The target was a mycobacterial pyridoxamine 5'-phosphate oxidase N-terminal domain-containing protein, with the sequence: MGANLPVPTFDEVCAAKYVLLTTYTKDGRAKPAAVWAAPEDGELLVWTETTSWKVRRIRNTPRVSLAICDVRGKVRSGEIEGTARVLDTEGTQRARAAITRKYGLLGWVLVKASVVRRGSSGTIGLAVTA

The starting design was a 94-residue minibinder, with the sequence: EKPFEFVIRLKNPEGVALEIRVSDGTLTFRVKDKDGSKEPFMTFYVPAREIYKVASSPKELVEALIAYANMFDGEEFKELTKQFVKLYDEVEKQ

The predicted pose of the binder on its target:
Amino acid sequence: MGANLPVPTFDEVCAAKYVLLTTYTKDGRAKPAAVWAAPEDGELLVWTETTSWKVRRIRNTPRVSLAICDVRGKVRSGEIEGTARVLDTEGTQRARAAITRKYGLLGWVLVKASVVRRGSSGTIGLAVTA
Amino acid sequence: EKPFEFVIRLKNPEGVALEIRVSDGTLTFRVKDKDGSKEPFMTFYVPAREIYKVASSPKELVEALIAYANMFDGEEFKELTKQFVKLYDEVEKQ
Repeated sequence: MGANLPVPTFDEVCAAKYVLLTTYTKDGRAKPAAVWAAPEDGELLVWTETTSWKVRRIRNTPRVSLAICDVRGKVRSGEIEGTARVLDTEGTQRARAAITRKYGLLGWVLVKASVVRRGSSGTIGLAVTA
Repeated sequence: EKPFEFVIRLKNPEGVALEIRVSDGTLTFRVKDKDGSKEPFMTFYVPAREIYKVASSPKELVEALIAYANMFDGEEFKELTKQFVKLYDEVEKQ
């Protein structure tokens, strides 16, 4: 936890290359993960595997925490609280597009490869508001 | 568009740790050690026009693979993430 680090604004989190997205189990245990995330229309969009535990946790407990981190998940900021929701097909397409725009060619390759390998329903978007 | 091939090998002191191959419009990642080749753990399609821009450095590519693996929670991807982080640390030393 980054208790000694400045708490970021939502806009600062949205601008970061990697975001530490913390989801919570039903019994309140924190499960942090460093994710790619991209802003759109006042929300932070995350692209992930449909059957992942972070999606399951969000369906049960929409409260999440956000921090700025490096790719290993080492925090570089304090936390802000947010609310996450699982997106529908259209929202998932927006999340993929946003990730592609933010992360360039490597983002594009990984998004396309995931869709070819897993089909369009194998990955899903999340939207986080704070 | 014609197929394009390249191979990037990232090493640690024990030998080739990760082989990244683009062949016939696919991008293949293999974890290899001193015992030889293993089955591909991840395969991607890469359009020929974009192959030259897949990776600007070995560090950037490994970093992107860590971010990608974090999307998945299976035991296969947890172990893969550990291997990518270890490889990232070795590349950082160089």

The site on the target included a helical stretch running from the nonpolar Leu105, Leu106, Val109, Leu110 and Ala113 to Ser114, Arg117 and Arg118. Strands contributed Val35, Trp47, Thr48, Glu49 and Thr123, loops contributed Tyr18, Trp36, Val71 and Arg72, and another helical segment carried Trp53 and Lys54. All structures and effects on binding described here were inferred by computation, and none was measured.

Each mutant was made by scripted edits to the best binder so far, termed the baseline, and was compared with it. The first baseline was the starting design, which could not be placed on the target with confidence.

The first mutant combined F44L in helix 1, Y68K in helix 2 and F72L in the following loop, replacing aromatic residues that had no assignable contacts. The combination was computed to be unfavorable. Its placement was also uncertain, so contacts could not explain the result.

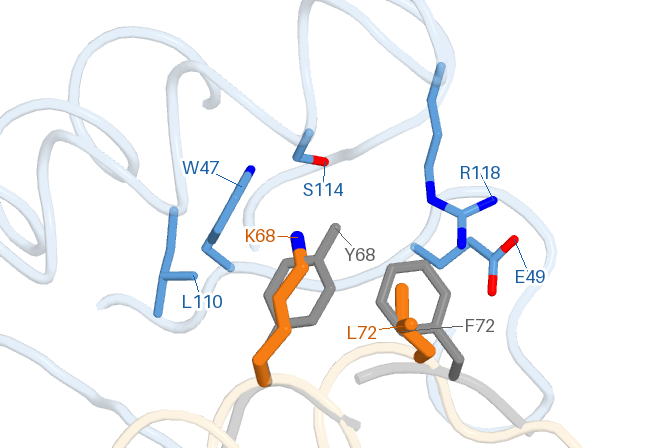
Binder edits Y68K and F72L with target Trp47, Glu49, Leu110, Ser114 and Arg118, showing old side chains in gray, new ones in orange and target residues in blue. These views use one predicted model apiece and draw its polar contacts as dashes; only those that persist from model to model count as bonds in the text.

M42D and E50P in helix 1 were next paired with F77Y in helix 3, again at positions without known partners. Predicted affinity was essentially unchanged and no reliable binding mode emerged, so the starting design was retained.

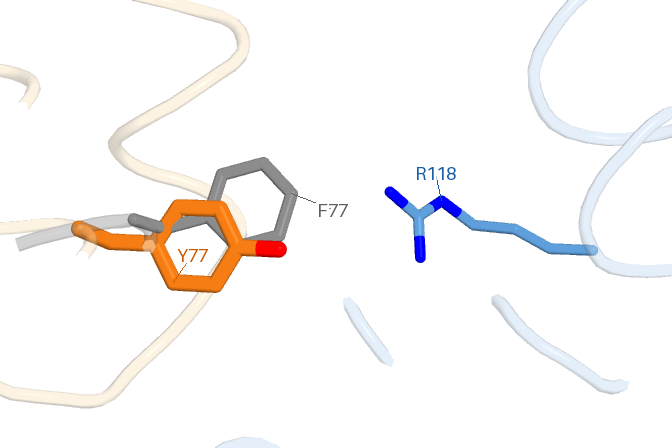
Binder edit F77Y with target Arg118.

Another mutant carried L27Y in strand 3, F41Y and T43V in helix 1, and D89L in helix 3, none replacing a residue with a defined contact. The modelled interaction was about as strong as before, and its geometry remained unresolved.

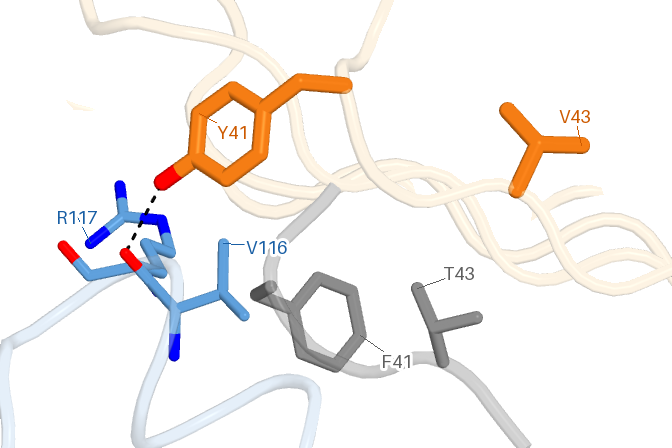
Binder edits F41Y and T43V with target Val116 and Arg117, the old binder superposed on the new pose.

K53R, V54I and A55N altered the end of helix 1 and the adjoining loop, whose relation to the target was unknown. These edits were computed to be roughly neutral. The binder still lacked a dependable position, and the baseline stood.

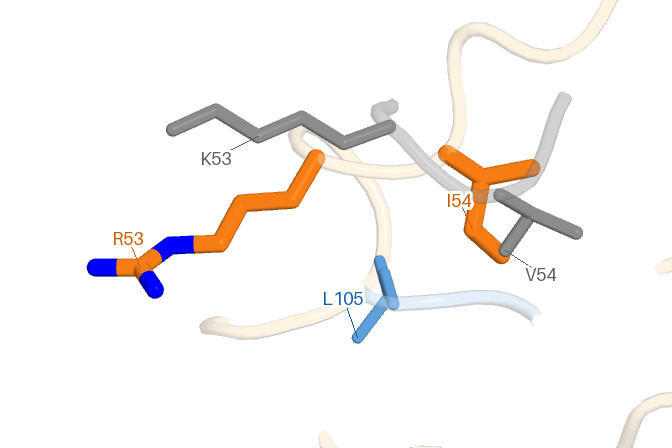
Binder edits V54I and K53R with target Leu105, the old binder superposed on the new pose.

M71R introduced a positive charge in helix 2, while D73S removed a negative one from the next loop; neither original residue had established contacts. The modelled interface deteriorated, with no trustworthy structure to show why.

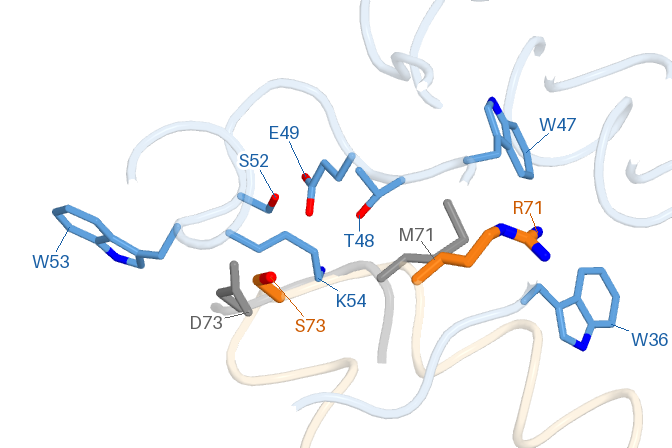
Binder edits M71R and D73S with target Trp36, Trp47, Glu49, Trp53 and Lys54.

L61F, E63I, A67R and M71E all fell in helix 2, which had no defined partners in the baseline. Together they were expected to reduce affinity. The complex remained too uncertain to interpret.

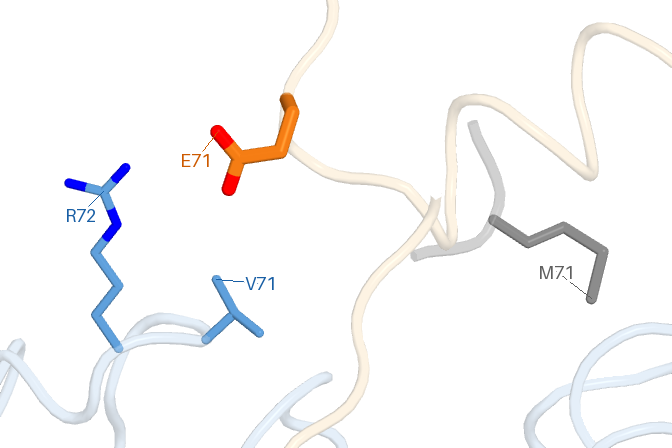
Binder edit M71E with target Val71 and Arg72, the old binder superposed on the new pose.

M71Q and F72A removed hydrophobic bulk around the end of helix 2, and D89I added some to helix 3, all at positions with unknown contacts. The modelled interaction got weaker, again without a settled orientation.

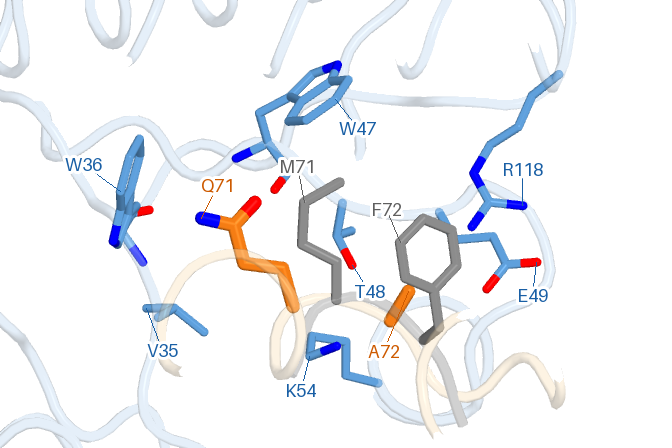
Binder edits M71Q and F72A with target Trp36, Trp47, Thr48, Glu49 and Arg118.

T43A in helix 1, A55P in the following loop and F77Y in helix 3 likewise replaced residues with no assigned partners. This set was computed to be unfavorable, for reasons the uncertain model could not reveal, and the starting design remained the baseline.

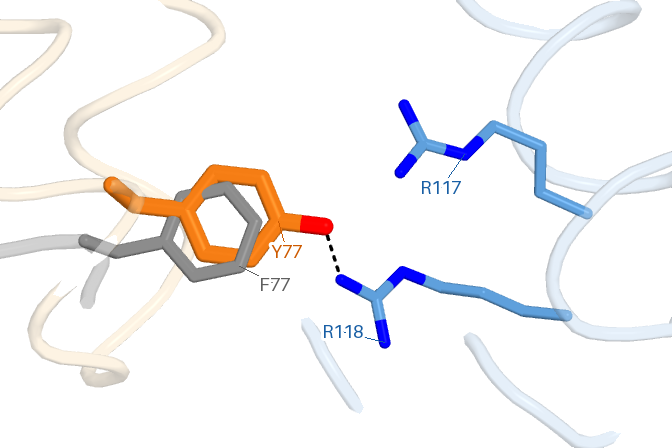
Binder edit F77Y with target Arg117 and Arg118.

T43E and P47I changed residues about a turn apart in helix 1, neither with an identifiable contact. The modelled interface improved greatly, and the binder now adopted a well-defined position. Its Glu43 formed a salt bridge with target Arg118, and its Ile47 lay against target Ala113. Removing a proline probably regularized the helix, while an acid followed by a hydrophobic residue matched the basic and nonpolar parts of the target helix. The individual contributions were not separated, and both edits entered the new baseline.

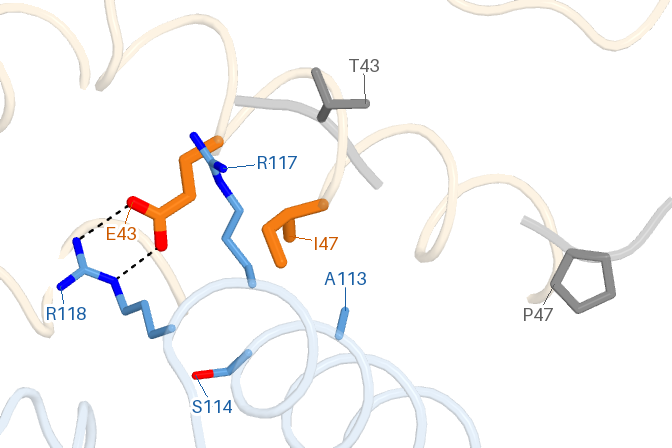
Binder edits P47I and T43E with target Ala113, Ser114, Arg117 and Arg118, the old binder superposed on the new pose.

E50D, I51Q, A67V and E92F were made on this background. Binder Glu50, Ile51 and Ala67 had rested against target Ala113, Leu110 and Trp36, respectively, and binder Glu92 had formed a salt bridge with target Arg72. The modelled interaction became far weaker, and the defined binding mode was lost. A polar glutamine facing leucine and the removal of a charge pair were plausible causes, as was the lower helix propensity of aspartate and valine.

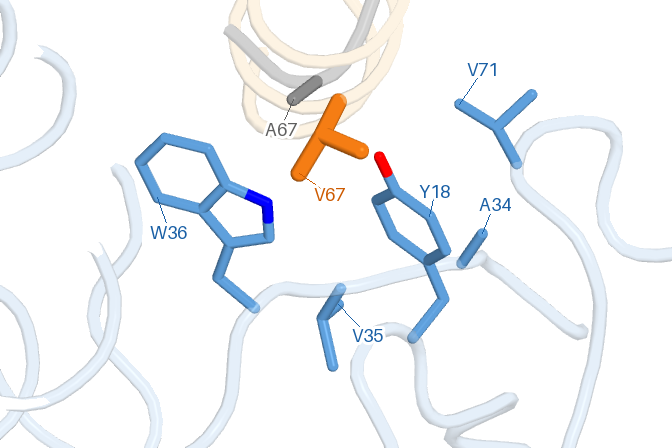
Binder edit A67V with target Tyr18, Ala34, Val35, Trp36 and Val71.

E43L replaced the glutamate paired with target Arg118, and F72M replaced a loop phenylalanine lying against target Glu49 and Arg118. The pair was expected to reduce affinity and was not kept. Binder Leu43 touched target Arg117 but could form no salt bridge, while Met72 kept the phenylalanine's partners. Binder Asn70 gained a backbone hydrogen bond to target Lys54, but binder Tyr68, Met71 and Asp73 lost their packing against target Ser114, Thr123 and Trp53, respectively. Both the missing charge pair and the looser fit may have mattered.

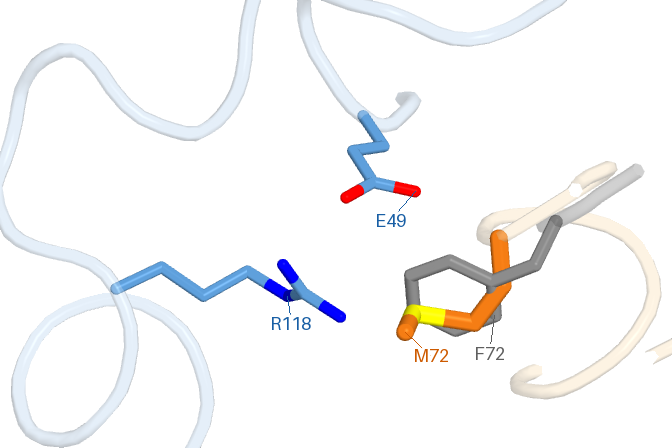
Binder edit F72M with target Glu49 and Arg118.

E43T, M71R and Y88D altered the same glutamate along with other interface residues. Binder Met71 had nestled against target Trp47, Thr48 and Thr123, with backbone hydrogen bonds to Thr48 and Lys54, and binder Tyr88 had covered target Val71 and Arg72. The modelled interface deteriorated sharply, leaving no reliable placement. The likely explanation was that the salt bridge disappeared just as packing side chains became charged ones, which are costly to bury.

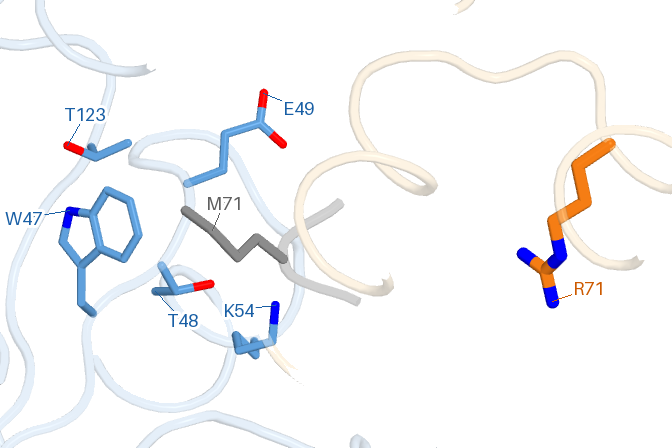
Binder edit M71R with target Trp47, Thr48, Glu49, Lys54 and Thr123, the mutant superposed on the earlier design's pose.

The next mutant contained E39Q, E50Q, I66M and Y88K. In the baseline, loop residue Glu39 formed a salt bridge with target Arg117, Glu50 contacted target Ala113, Ile66 met target Val71, and Tyr88 lay on target Val71 and Arg72. The edits were computed to be unfavorable. Binder Gln39 had no persistent contact, Gln50 only grazed the target helix, and Glu63 lost its packing against target Tyr18, although Met66 reached both Val71 and Arg72 of the target. Binder Lys88 still touched that valine but brought a positive charge close to the arginine, suggesting that poorer charge complementarity contributed here and at position 39.

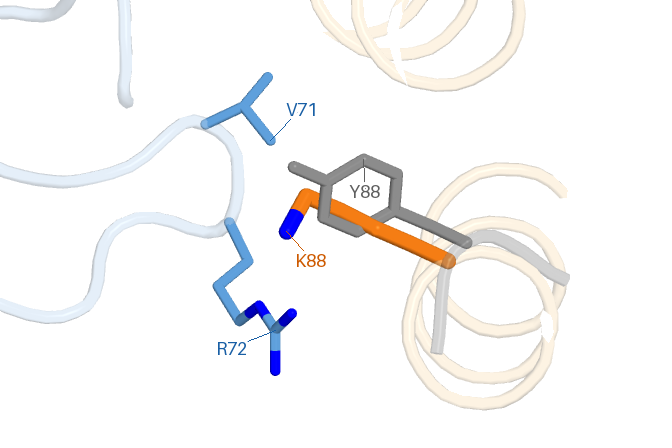
Binder edit Y88K with target Val71 and Arg72.

E50Q was then combined with I51L, A67I and D89N. The old residues had touched target Ala113, Leu110, Trp36 and Arg72, respectively, the last through a salt bridge. The modelled interaction got stronger, and this mutant became the baseline. Binder Leu51 spread across target Leu106, Val109 and Leu110, and binder Ile67 engaged target Tyr18, Val35, Trp36 and Val71. Among the binder's polar residues, Asn89 hydrogen-bonded to target Arg72, Gln50 brushed target Val109, and Asn70 gained a backbone hydrogen bond to target Lys54. Broader hydrophobic packing probably outweighed the lost salt bridge, though no edit was tested alone.

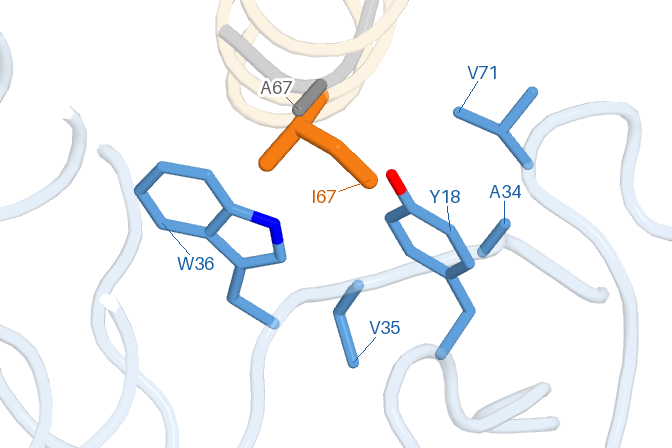
Binder edit A67I with target Tyr18, Ala34, Val35, Trp36 and Val71.

M42K, F77Y and V91L affected more peripheral positions: binder Met42 and Phe77 had only skimmed target Arg117 and Arg118, respectively, and Val91 in helix 3 had no lasting target contact. The set was expected to enhance affinity and was carried forward. Binder Tyr77 now hydrogen-bonded to target Arg118, whereas contacts at the other edited positions were unchanged. The added hydroxyl was thus a plausible but unproven cause. F77Y had also appeared in neutral and unfavorable mutants, so any benefit may have required an already seated binder.

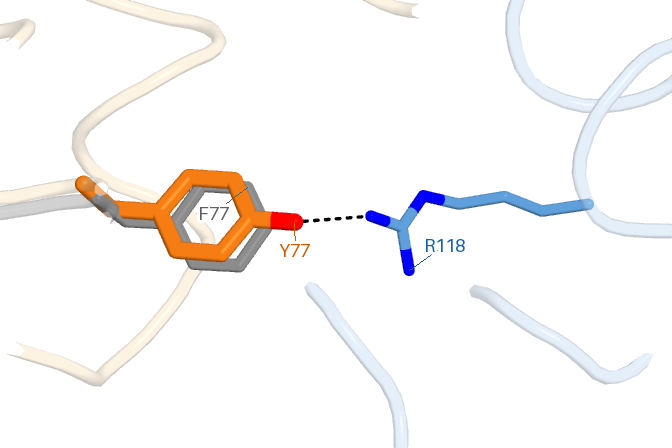
Binder edit F77Y with target Arg118.

V7E and F29E, at strand positions with no stable target contact, were tested with F72M, which replaced the ring against target Glu49 and Arg118. The modelled interface deteriorated, and the baseline was retained. Binder Met72 kept those partners and Met71 gained backbone hydrogen bonds with target Thr48 and Glu49. However, binder Leu51 lost target Leu106, and binder Tyr68 lost both packing and hydrogen bonding with target Ser114. The glutamates may have disturbed the binder's own fold, or the flexible methionine may have let the interface shift.

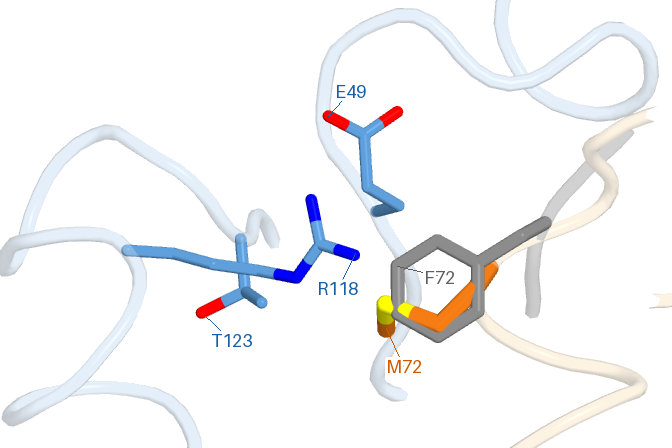
Binder edit F72M with target Glu49, Arg118 and Thr123.

The best design overall carried M42K, T43E, P47I, E50Q, I51L, A67I, F77Y, D89N and V91L. Its interface was modelled with confidence and was computed to be far more favorable than that of the start.

Its sequence was: EKPFEFVIRLKNPEGVALEIRVSDGTLTFRVKDKDGSKEPFKEFYVIARQLYKVASSPKELVEALIIYANMFDGEEYKELTKQFVKLYNELEKQ

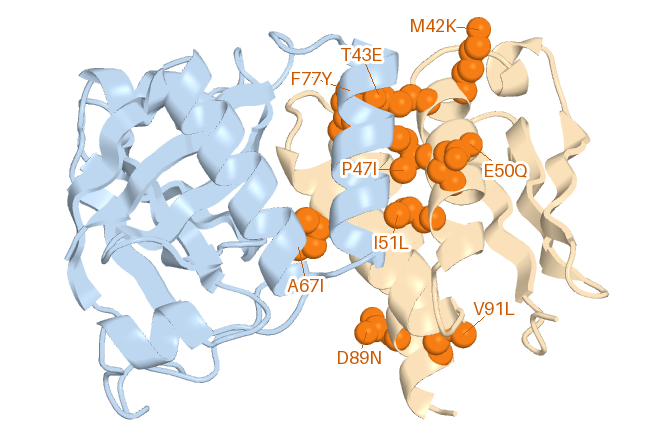
The whole final complex, with the target in pale blue, the binder in pale orange and side chains differing from the start as orange spheres.

Taken together, the predictions favored a binder that met the target's nonpolar patches with aliphatic side chains: Ile47, Leu51 and Val54 along the target helix from Leu105 to Ala113, and Ile67 against target Tyr18, Val35, Trp36 and Val71. Binder Tyr68 and Met71 supplied large, uncharged side chains against target Trp47. Around the target's arginines, the models favored acids, hydrogen-bonding groups and aromatic rings, with binder Glu39 and Glu43 pairing with target Arg117 and Arg118, binder Phe72 and Tyr77 also engaging Arg118, and binder Tyr88 and Asn89 meeting target Arg72.

The predictions disfavored proline at binder position 47, loss of the acids at 39 and 43, polar or charged replacements at 51, 68, 71 and 88, removal of the ring at 72, and charges at the hydrophobic strand positions 7 and 29. Because every mutant combined several edits, these preferences were better supported as a pattern than as rules for single residues.